# Antibody Fv design against elongation factor 1-beta

Target, elongation factor 1-beta from Thermoprotei (possibly a single domain): MSSGSSYGQVVVVMKIYPKGVEVDLKDIVNEFKERIDQKYRILKWEEEYIAFGYKALRLYVLAPEELEGGTEELENIAKSIEAVDNVDIELVSRVMF

Starting Fv: VH: QVQLQESGPGLVAPSQSLSITCTVSGFSLTKKSLNWVRQPPGKGLEWLGMIRSSGKTSYNSALKSRLSISKDNSKSQVFLKMNSLHTDDTARYYCARFNIMRLDYWGQGTTLTVSS VL: DIVLTQSPASLSASVGETVTITCRASGNINKVLAWYQQKQGKSPQLLVYYASKLADGVPSRFSGSGSGTQYSLKINSLQPDDFGSYYCQHVEGSSATFGGGTKLEIK

Backbone model:
Amino acid sequence: MSSGSSYGQVVVVMKIYPKGVEVDLKDIVNEFKERIDQKYRILKWEEEYIAFGYKALRLYVLAPEELEGGTEELENIAKSIEAVDNVDIELVSRVMF
Amino acid sequence: QVQLQESGPGLVAPSQSLSITCTVSGFSLTKKSLNWVRQPPGKGLEWLGMIRSSGKTSYNSALKSRLSISKDNSKSQVFLKMNSLHTDDTARYYCARFNIMRLDYWGQGTTLTVSS
Amino acid sequence: DIVLTQSPASLSASVGETVTITCRASGNINKVLAWYQQKQGKSPQLLVYYASKLADGVPSRFSGSGSGTQYSLKINSLQPDDFGSYYCQHVEGSSATFGGGTKLEIK
Repeated sequence: MSSGSSYGQVVVVMKIYPKGVEVDLKDIVNEFKERIDQKYRILKWEEEYIAFGYKALRLYVLAPEELEGGTEELENIAKSIEAVDNVDIELVSRVMF
Repeated sequence: QVQLQESGPGLVAPSQSLSITCTVSGFSLTKKSLNWVRQPPGKGLEWLGMIRSSGKTSYNSALKSRLSISKDNSKSQVFLKMNSLHTDDTARYYCARFNIMRLDYWGQGTTLTVSS
Repeated sequence: DIVLTQSPASLSASVGETVTITCRASGNINKVLAWYQQKQGKSPQLLVYYASKLADGVPSRFSGSGSGTQYSLKINSLQPDDFGSYYCQHVEGSSATFGGGTKLEIK
């Protein structure tokens, strides 16, 4: 057992809306991964079908619970990606294992 | 730039078929879905159906037995066909472009009157 | 199938007033909701999508809000050009649905 380690981590579930149906969601994931600080880690991602062939990206990001500014940094990074139209924070949840 | 223009017959007798054309410019039908919406006089908007960039279609379930949507990508045209017309099908018919959860551009609409 | 219920069906207001129009969904639509304005004799025009995002060129006196099943369009400081009909709309899977509309008339 690891004593002295902080368990103050959360999973931030981000919903990222691409600019069009032609956007490869994997490219968004890769660009986001390149831009995030080392304190963040992508746990997984999945596609969410919306309508008429349009899909959103659901991204699960491990982050420190004690972030100043909350999820603002992650939102700004995602919004800076050229292929991204909109970003919404769907859930912030403490990691239990 | 983005423009949509509907054209149709104007007046049609009951039990006949309707064919309306939507001609688009400023974007490609291989990249965007196109929707049909109608509005009876003095009433609200009713979604009829759509055709995806892939050519896959879907329709309002109440009308699906009478509707057919097709397109010609090279001519930038989408076609709405409706069979077995009733006087209740009298309406203004619009085409509209789907973009990211919304219908961002609409044509002027064309009026269909179904009357004997 | 999601049903959208708009209220009120009609309202009268004066230039300069603030009005709110509501749209209730029969189930959770996760902010996938758009608002359209239709002036008399004209085509609908997009105002808002994703519940609260203003379309390009729409004045900031329009605002959308809501989540889950409950959504609103607010128009601050009504102008003469704002009178007409307003529709909410949801898209899901392979279908779309409109609310019944709200007619905004000059008092």

The site spans strand residues including Y17, I50, A51, Y54, D85, N86 and D88, and loop residues K19, G20, F52 and G53. At the start, VH W47, M50, R52 and F98 gather around target F52, while VL K31 and K53 form salt bridges with D88 and D85, respectively.

All structures and binding effects here are computed, not measured. Numbering is sequential along each chain. Binder residues are marked VH or VL, and other residues belong to the target. Each round edits the parent, the best design so far.

## Round 1: VL E92Y

VL E92, in CDR-L3, only grazes I50 and A51. The predicted effect of tyrosine is neutral, and the parent stays. The ring grazes the same residues, suggesting that this side chain contributes little.

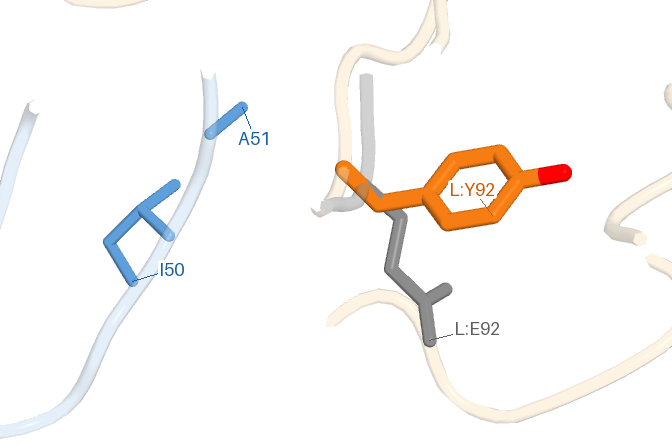
VL E92Y beside target I50 and A51, with the old side chain gray, the new one orange and target residues blue. Each close-up shows one of several predicted models, with close polar atoms joined by dashes; the text follows the consensus of the predictions, so the two can differ.

## Round 2: VH S33L + VL S95A

Both serines, in CDR-H1 and CDR-L3 respectively, lightly touch F52. The pair is disfavored by the calculation and dropped. No reliable complex emerges, so crowding by leucine cannot be told apart from loss of a serine hydroxyl.

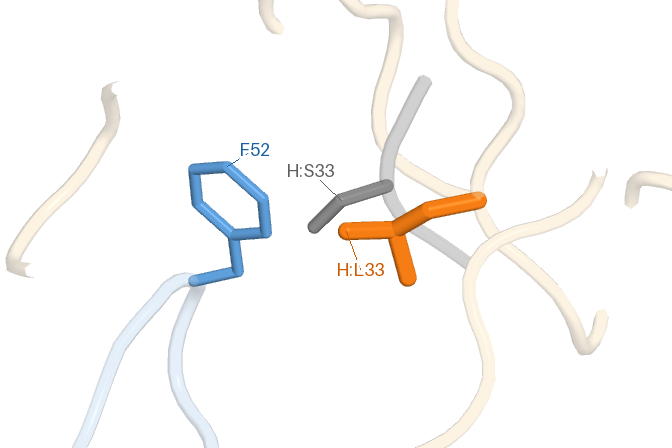
VH S33L near target F52.

## Round 3: VH M101F + VL Y50E + VL G93S + VL S95A

VH M101, in CDR-H3, lies against Y17, I50 and Y54. VL Y50, in CDR-L2, packs and hydrogen-bonds with Y17 and D88. In CDR-L3, VL G93 hydrogen-bonds backbone to backbone with I50 and F52, and VL S95 brushes F52.

The variant underperforms in silico and is discarded. Its placement is uncertain. Glutamate near the target's aspartates is one suspect among the edits.

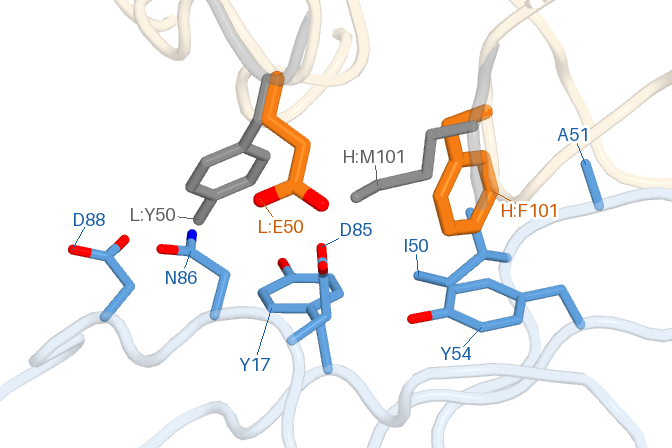
VH M101F and VL Y50E laid onto the parent's pose, with target Y17, I50, Y54 and D88.

## Round 4: VH S58N

VH S58, in CDR-H2, makes no lasting target contact. Asparagine brings a large predicted gain, and this design becomes the parent.

The longer side chain reaches F52, probably enclosing the ring more fully. Elsewhere, D85 gains a salt bridge from VH R102 and a hydrogen bond from VL Y50, so the benefit may partly reflect a resettled interface.

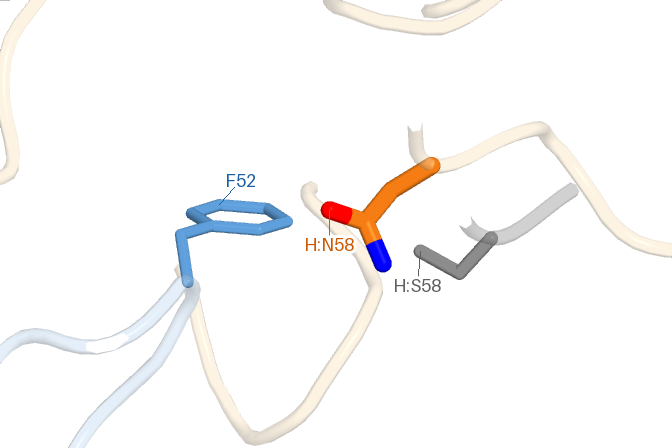
VH S58N beside target F52.

## Round 5: VH R52P + VL Y50H

VH R52, in CDR-H2, rests against F52. VL Y50 now packs against Y17 and N86 and hydrogen-bonds to D85. This pair is inferior by the score and is not kept.

Proline loses F52, as does VH N58. Histidine keeps the packing but bonds to N86 and D88 instead. VL Y49 and K53 engage D85 while VH R102 lets go. The new polar contacts apparently cannot offset the losses.

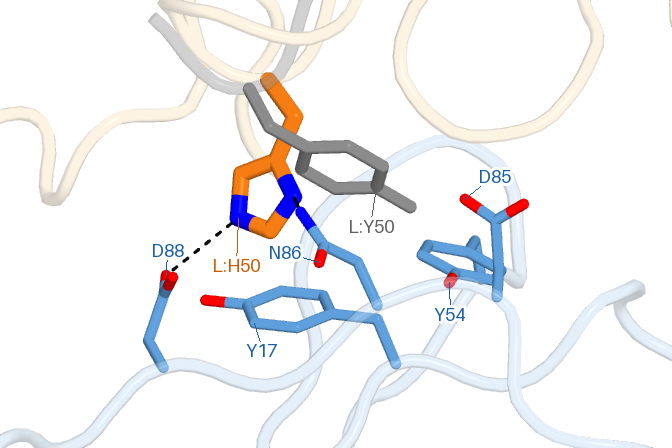
VL Y50H among target Y17, D85, N86 and D88.

## Round 6: VH N58T

VH N58 sits against F52. Threonine produces a large predicted loss, so asparagine stays.

Shorter and branched, threonine makes no stable contact. VH R102 and VL Y50 also release D85, and new contacts elsewhere do not compensate. This largely reverses round 4, suggesting that asparagine's reach helps hold the whole arrangement.

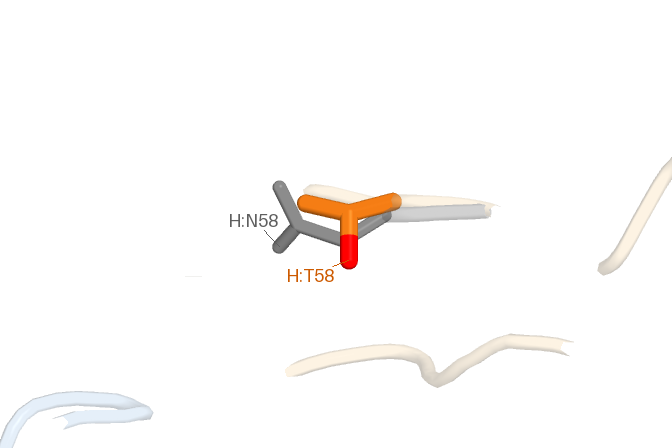
VH N58T with the old binder laid onto the new pose and no target residue close enough to draw.

## Round 7: VL Y50E + VL K53R + VL E92V + VL G93F

VL Y50 contacts Y17, N86 and D85, and nearby VL K53 skims N86. VL E92 grazes I50 and A51, while VL G93 makes its backbone bonds. The set is strongly disfavored by the calculation and abandoned.

No dependable pose results. Charge repulsion at VL 50 and bulk at VL 93 are both plausible causes.

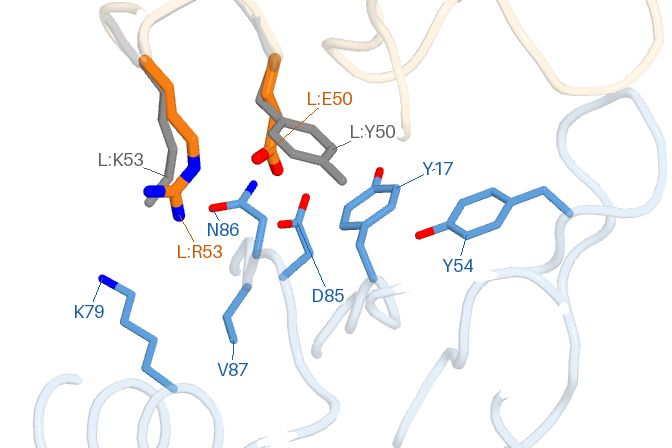
VL Y50E and VL K53R laid onto the parent's pose, near target Y17, D85 and N86.

## Round 8: VL S94W

VL S94, in CDR-L3, has only glancing contact with F52. The predicted effect is strongly negative, and the parent stands. The complex can no longer be modelled with confidence, perhaps because an indole cannot fit beside the already enclosed F52.

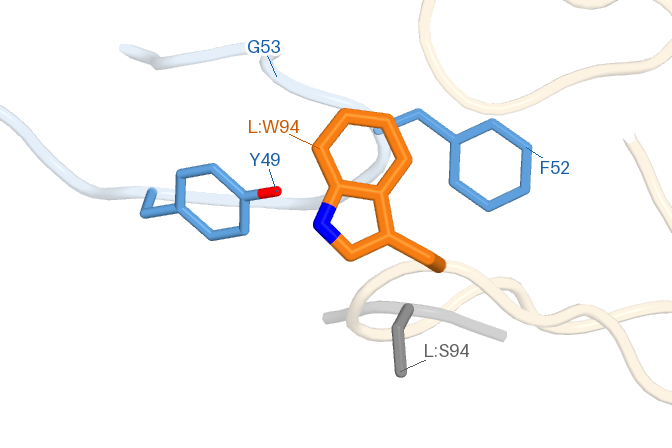
VL S94W near target Y49, F52 and G53.

## Round 9: VH I100Y

VH I100, in CDR-H3, packs against K19, Y54 and D85. Tyrosine underperforms badly in silico and is rejected.

It keeps Y54 and D85 but loses K19, while VL Y50 loses D85 and N86. The larger ring probably disturbs the neighboring fit.

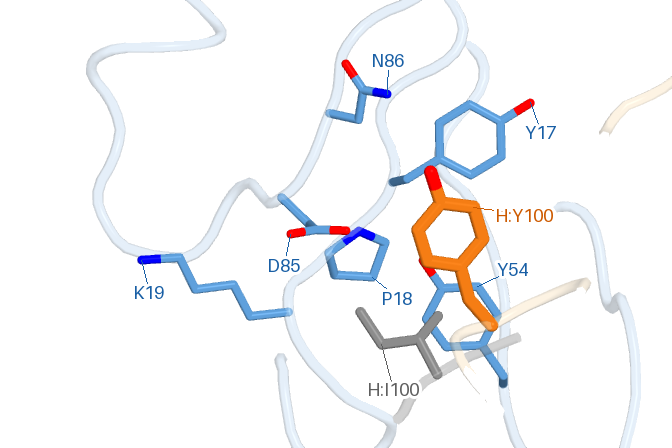
VH I100Y among target K19, Y54, D85 and N86.

## Round 10: VL Y50R + VL S95T

VL Y50 bonds to D85 and lies against Y17 and N86, while VL S95 brushes F52. The result is a predicted loss, and neither edit is kept.

Threonine's contact remains marginal. Arginine keeps the packing, hydrogen-bonds to N86 and forms a salt bridge with D88. However, the bridges from VL K31 to D88 and VH R102 to D85 disappear. The added charge seems to displace existing pairings.

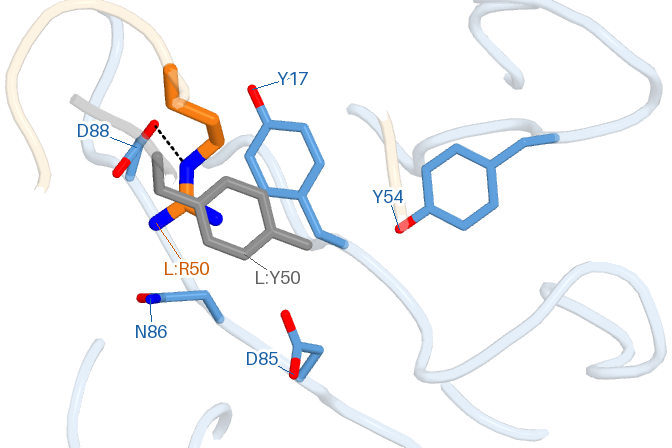
VL Y50R near target Y17, D85, N86 and D88.

## Round 11: VH R102D

VH R102, in CDR-H3, forms a salt bridge with D85. Aspartate is far inferior by the score, so arginine remains. The new residue holds no target contact, most likely because it trades attraction to D85 for repulsion.

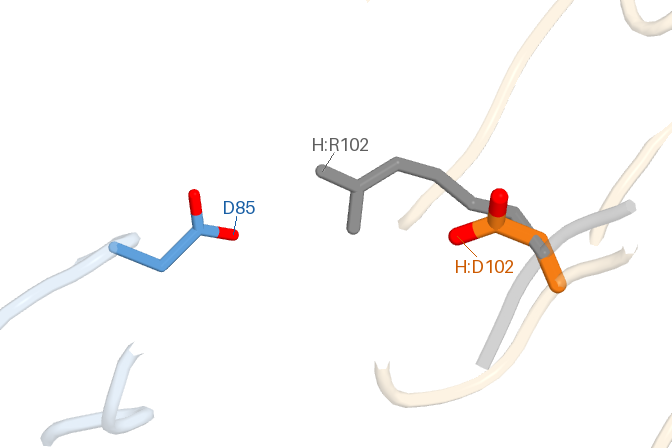
VH R102D near target D85.

## Round 12: VH N58G + VL Y50V

VH N58 contacts F52, and VL Y50 spans Y17, N86 and D85. The calculation strongly disfavors the pair, leaving the parent in place.

Glycine loses F52, and valine retains only Y17. VL Y49 bonds to D85, but the VH R102 bridge breaks. Both smaller residues give up contacts, so either could be responsible.

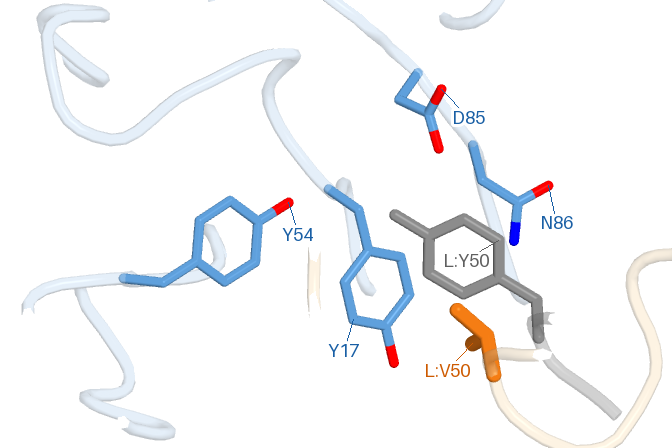
VL Y50V near target Y17, D85 and N86.

## Round 13: VH M101L + VL Y50W + VL V91I + VL G93E

VH M101 lies against Y17, I50 and Y54, and VL Y50 against Y17 and N86. In CDR-L3, VL V91 contacts A51 and F52, and VL G93 bonds to the target backbone. A large predicted loss follows, and the set is dropped.

With no trustworthy pose, contacts offer no explanation. Added bulk along CDR-L3 is one possibility.

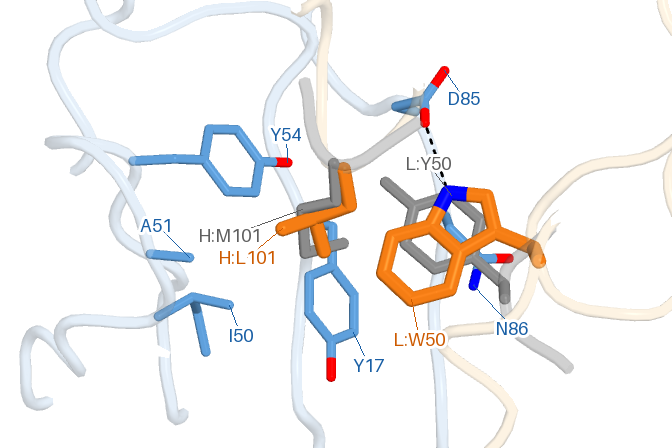
VL Y50W and VH M101L with target Y17, I50, Y54 and N86.

## Round 14: VH I100V + VL V32I

VH I100 contacts K19, Y54 and D85, while VL V32, in CDR-L1, just reaches Y17. The pair outperforms in silico and becomes the parent.

Valine keeps K19 and Y54 but withdraws from D85, and isoleucine packs against I50. Less hydrocarbon beside a carboxylate and more against a nonpolar residue could both help, though neither edit is tested alone.

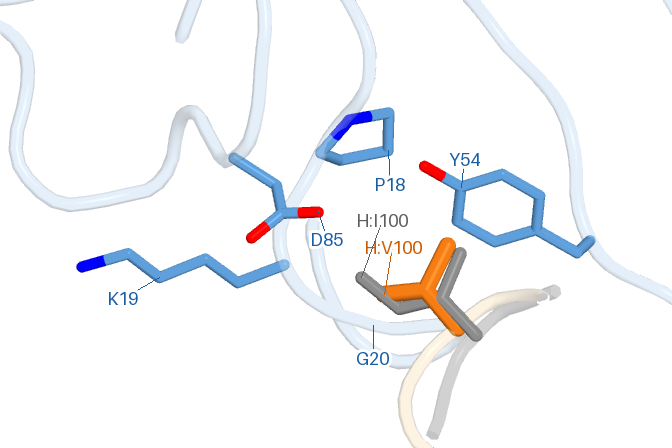
VH I100V near target K19, Y54 and D85.

## Round 15: VH S54D + VH M101V + VL E92S + VL A96L

VH S54, in CDR-H2, has no persistent contact, and VH M101 now rests on Y17 and Y54. In CDR-L3, VL E92 grazes I50 and A51, and VL A96 grazes F52. The predicted effect is positive, and the whole set is kept.

VL L96 packs against F52. VH V101 retains Y54 but leaves Y17, and VH V100 shifts from K19 to G20. VH D54 stays off the target, and VL S92 remains peripheral. Fuller enclosure of F52 is an appealing explanation, but no variant isolates it.

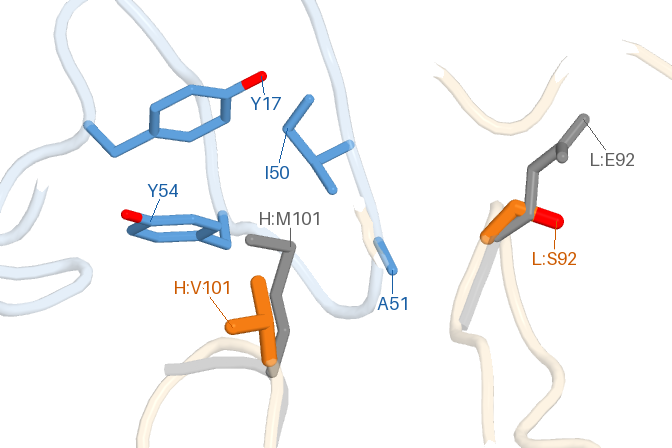
VH M101V and VL E92S with target Y17, I50, A51 and Y54.

## The resulting design

The best design comes from round 15: VH: QVQLQESGPGLVAPSQSLSITCTVSGFSLTKKSLNWVRQPPGKGLEWLGMIRSDGKTNYNSALKSRLSISKDNSKSQVFLKMNSLHTDDTARYYCARFNVVRLDYWGQGTTLTVSS VL: DIVLTQSPASLSASVGETVTITCRASGNINKILAWYQQKQGKSPQLLVYYASKLADGVPSRFSGSGSGTQYSLKINSLQPDDFGSYYCQHVSGSSLTFGGGTKLEIK

It carries VH S54D + S58N + I100V + M101V and VL V32I + E92S + A96L. It is far superior to the start by the score, and its interface is modelled with confidence.

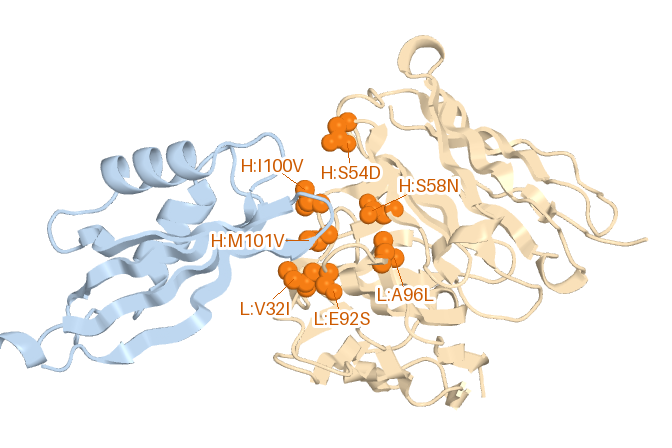
The final complex, with the target pale blue, the binder pale orange and side chains that differ from the start as orange spheres.

## What the target wants

The predictions favor a snug enclosure of F52 by VH W47, M50, R52, N58 and F98 and VL V91 and L96. Asparagine at VH 58 is the only gain shown by a single edit. Compact aliphatic residues at VH 100 and 101 suit Y54, while VL I32 ends up against Y17.

For the acidic patch, they favor VH R102 paired with D85, VL K31 paired with D88, and VL K53 bonded to the D85 backbone. VL Y50 offers both a ring for Y17 and a hydroxyl for D85, and VL G93 supplies backbone bonds to I50 and F52. Every variant replacing VL Y50 or G93 scores lower, though always with other edits present.

The calculations argue against an acid at VH 102, threonine at VH 58, and large aromatics at VH 100 or VL 94.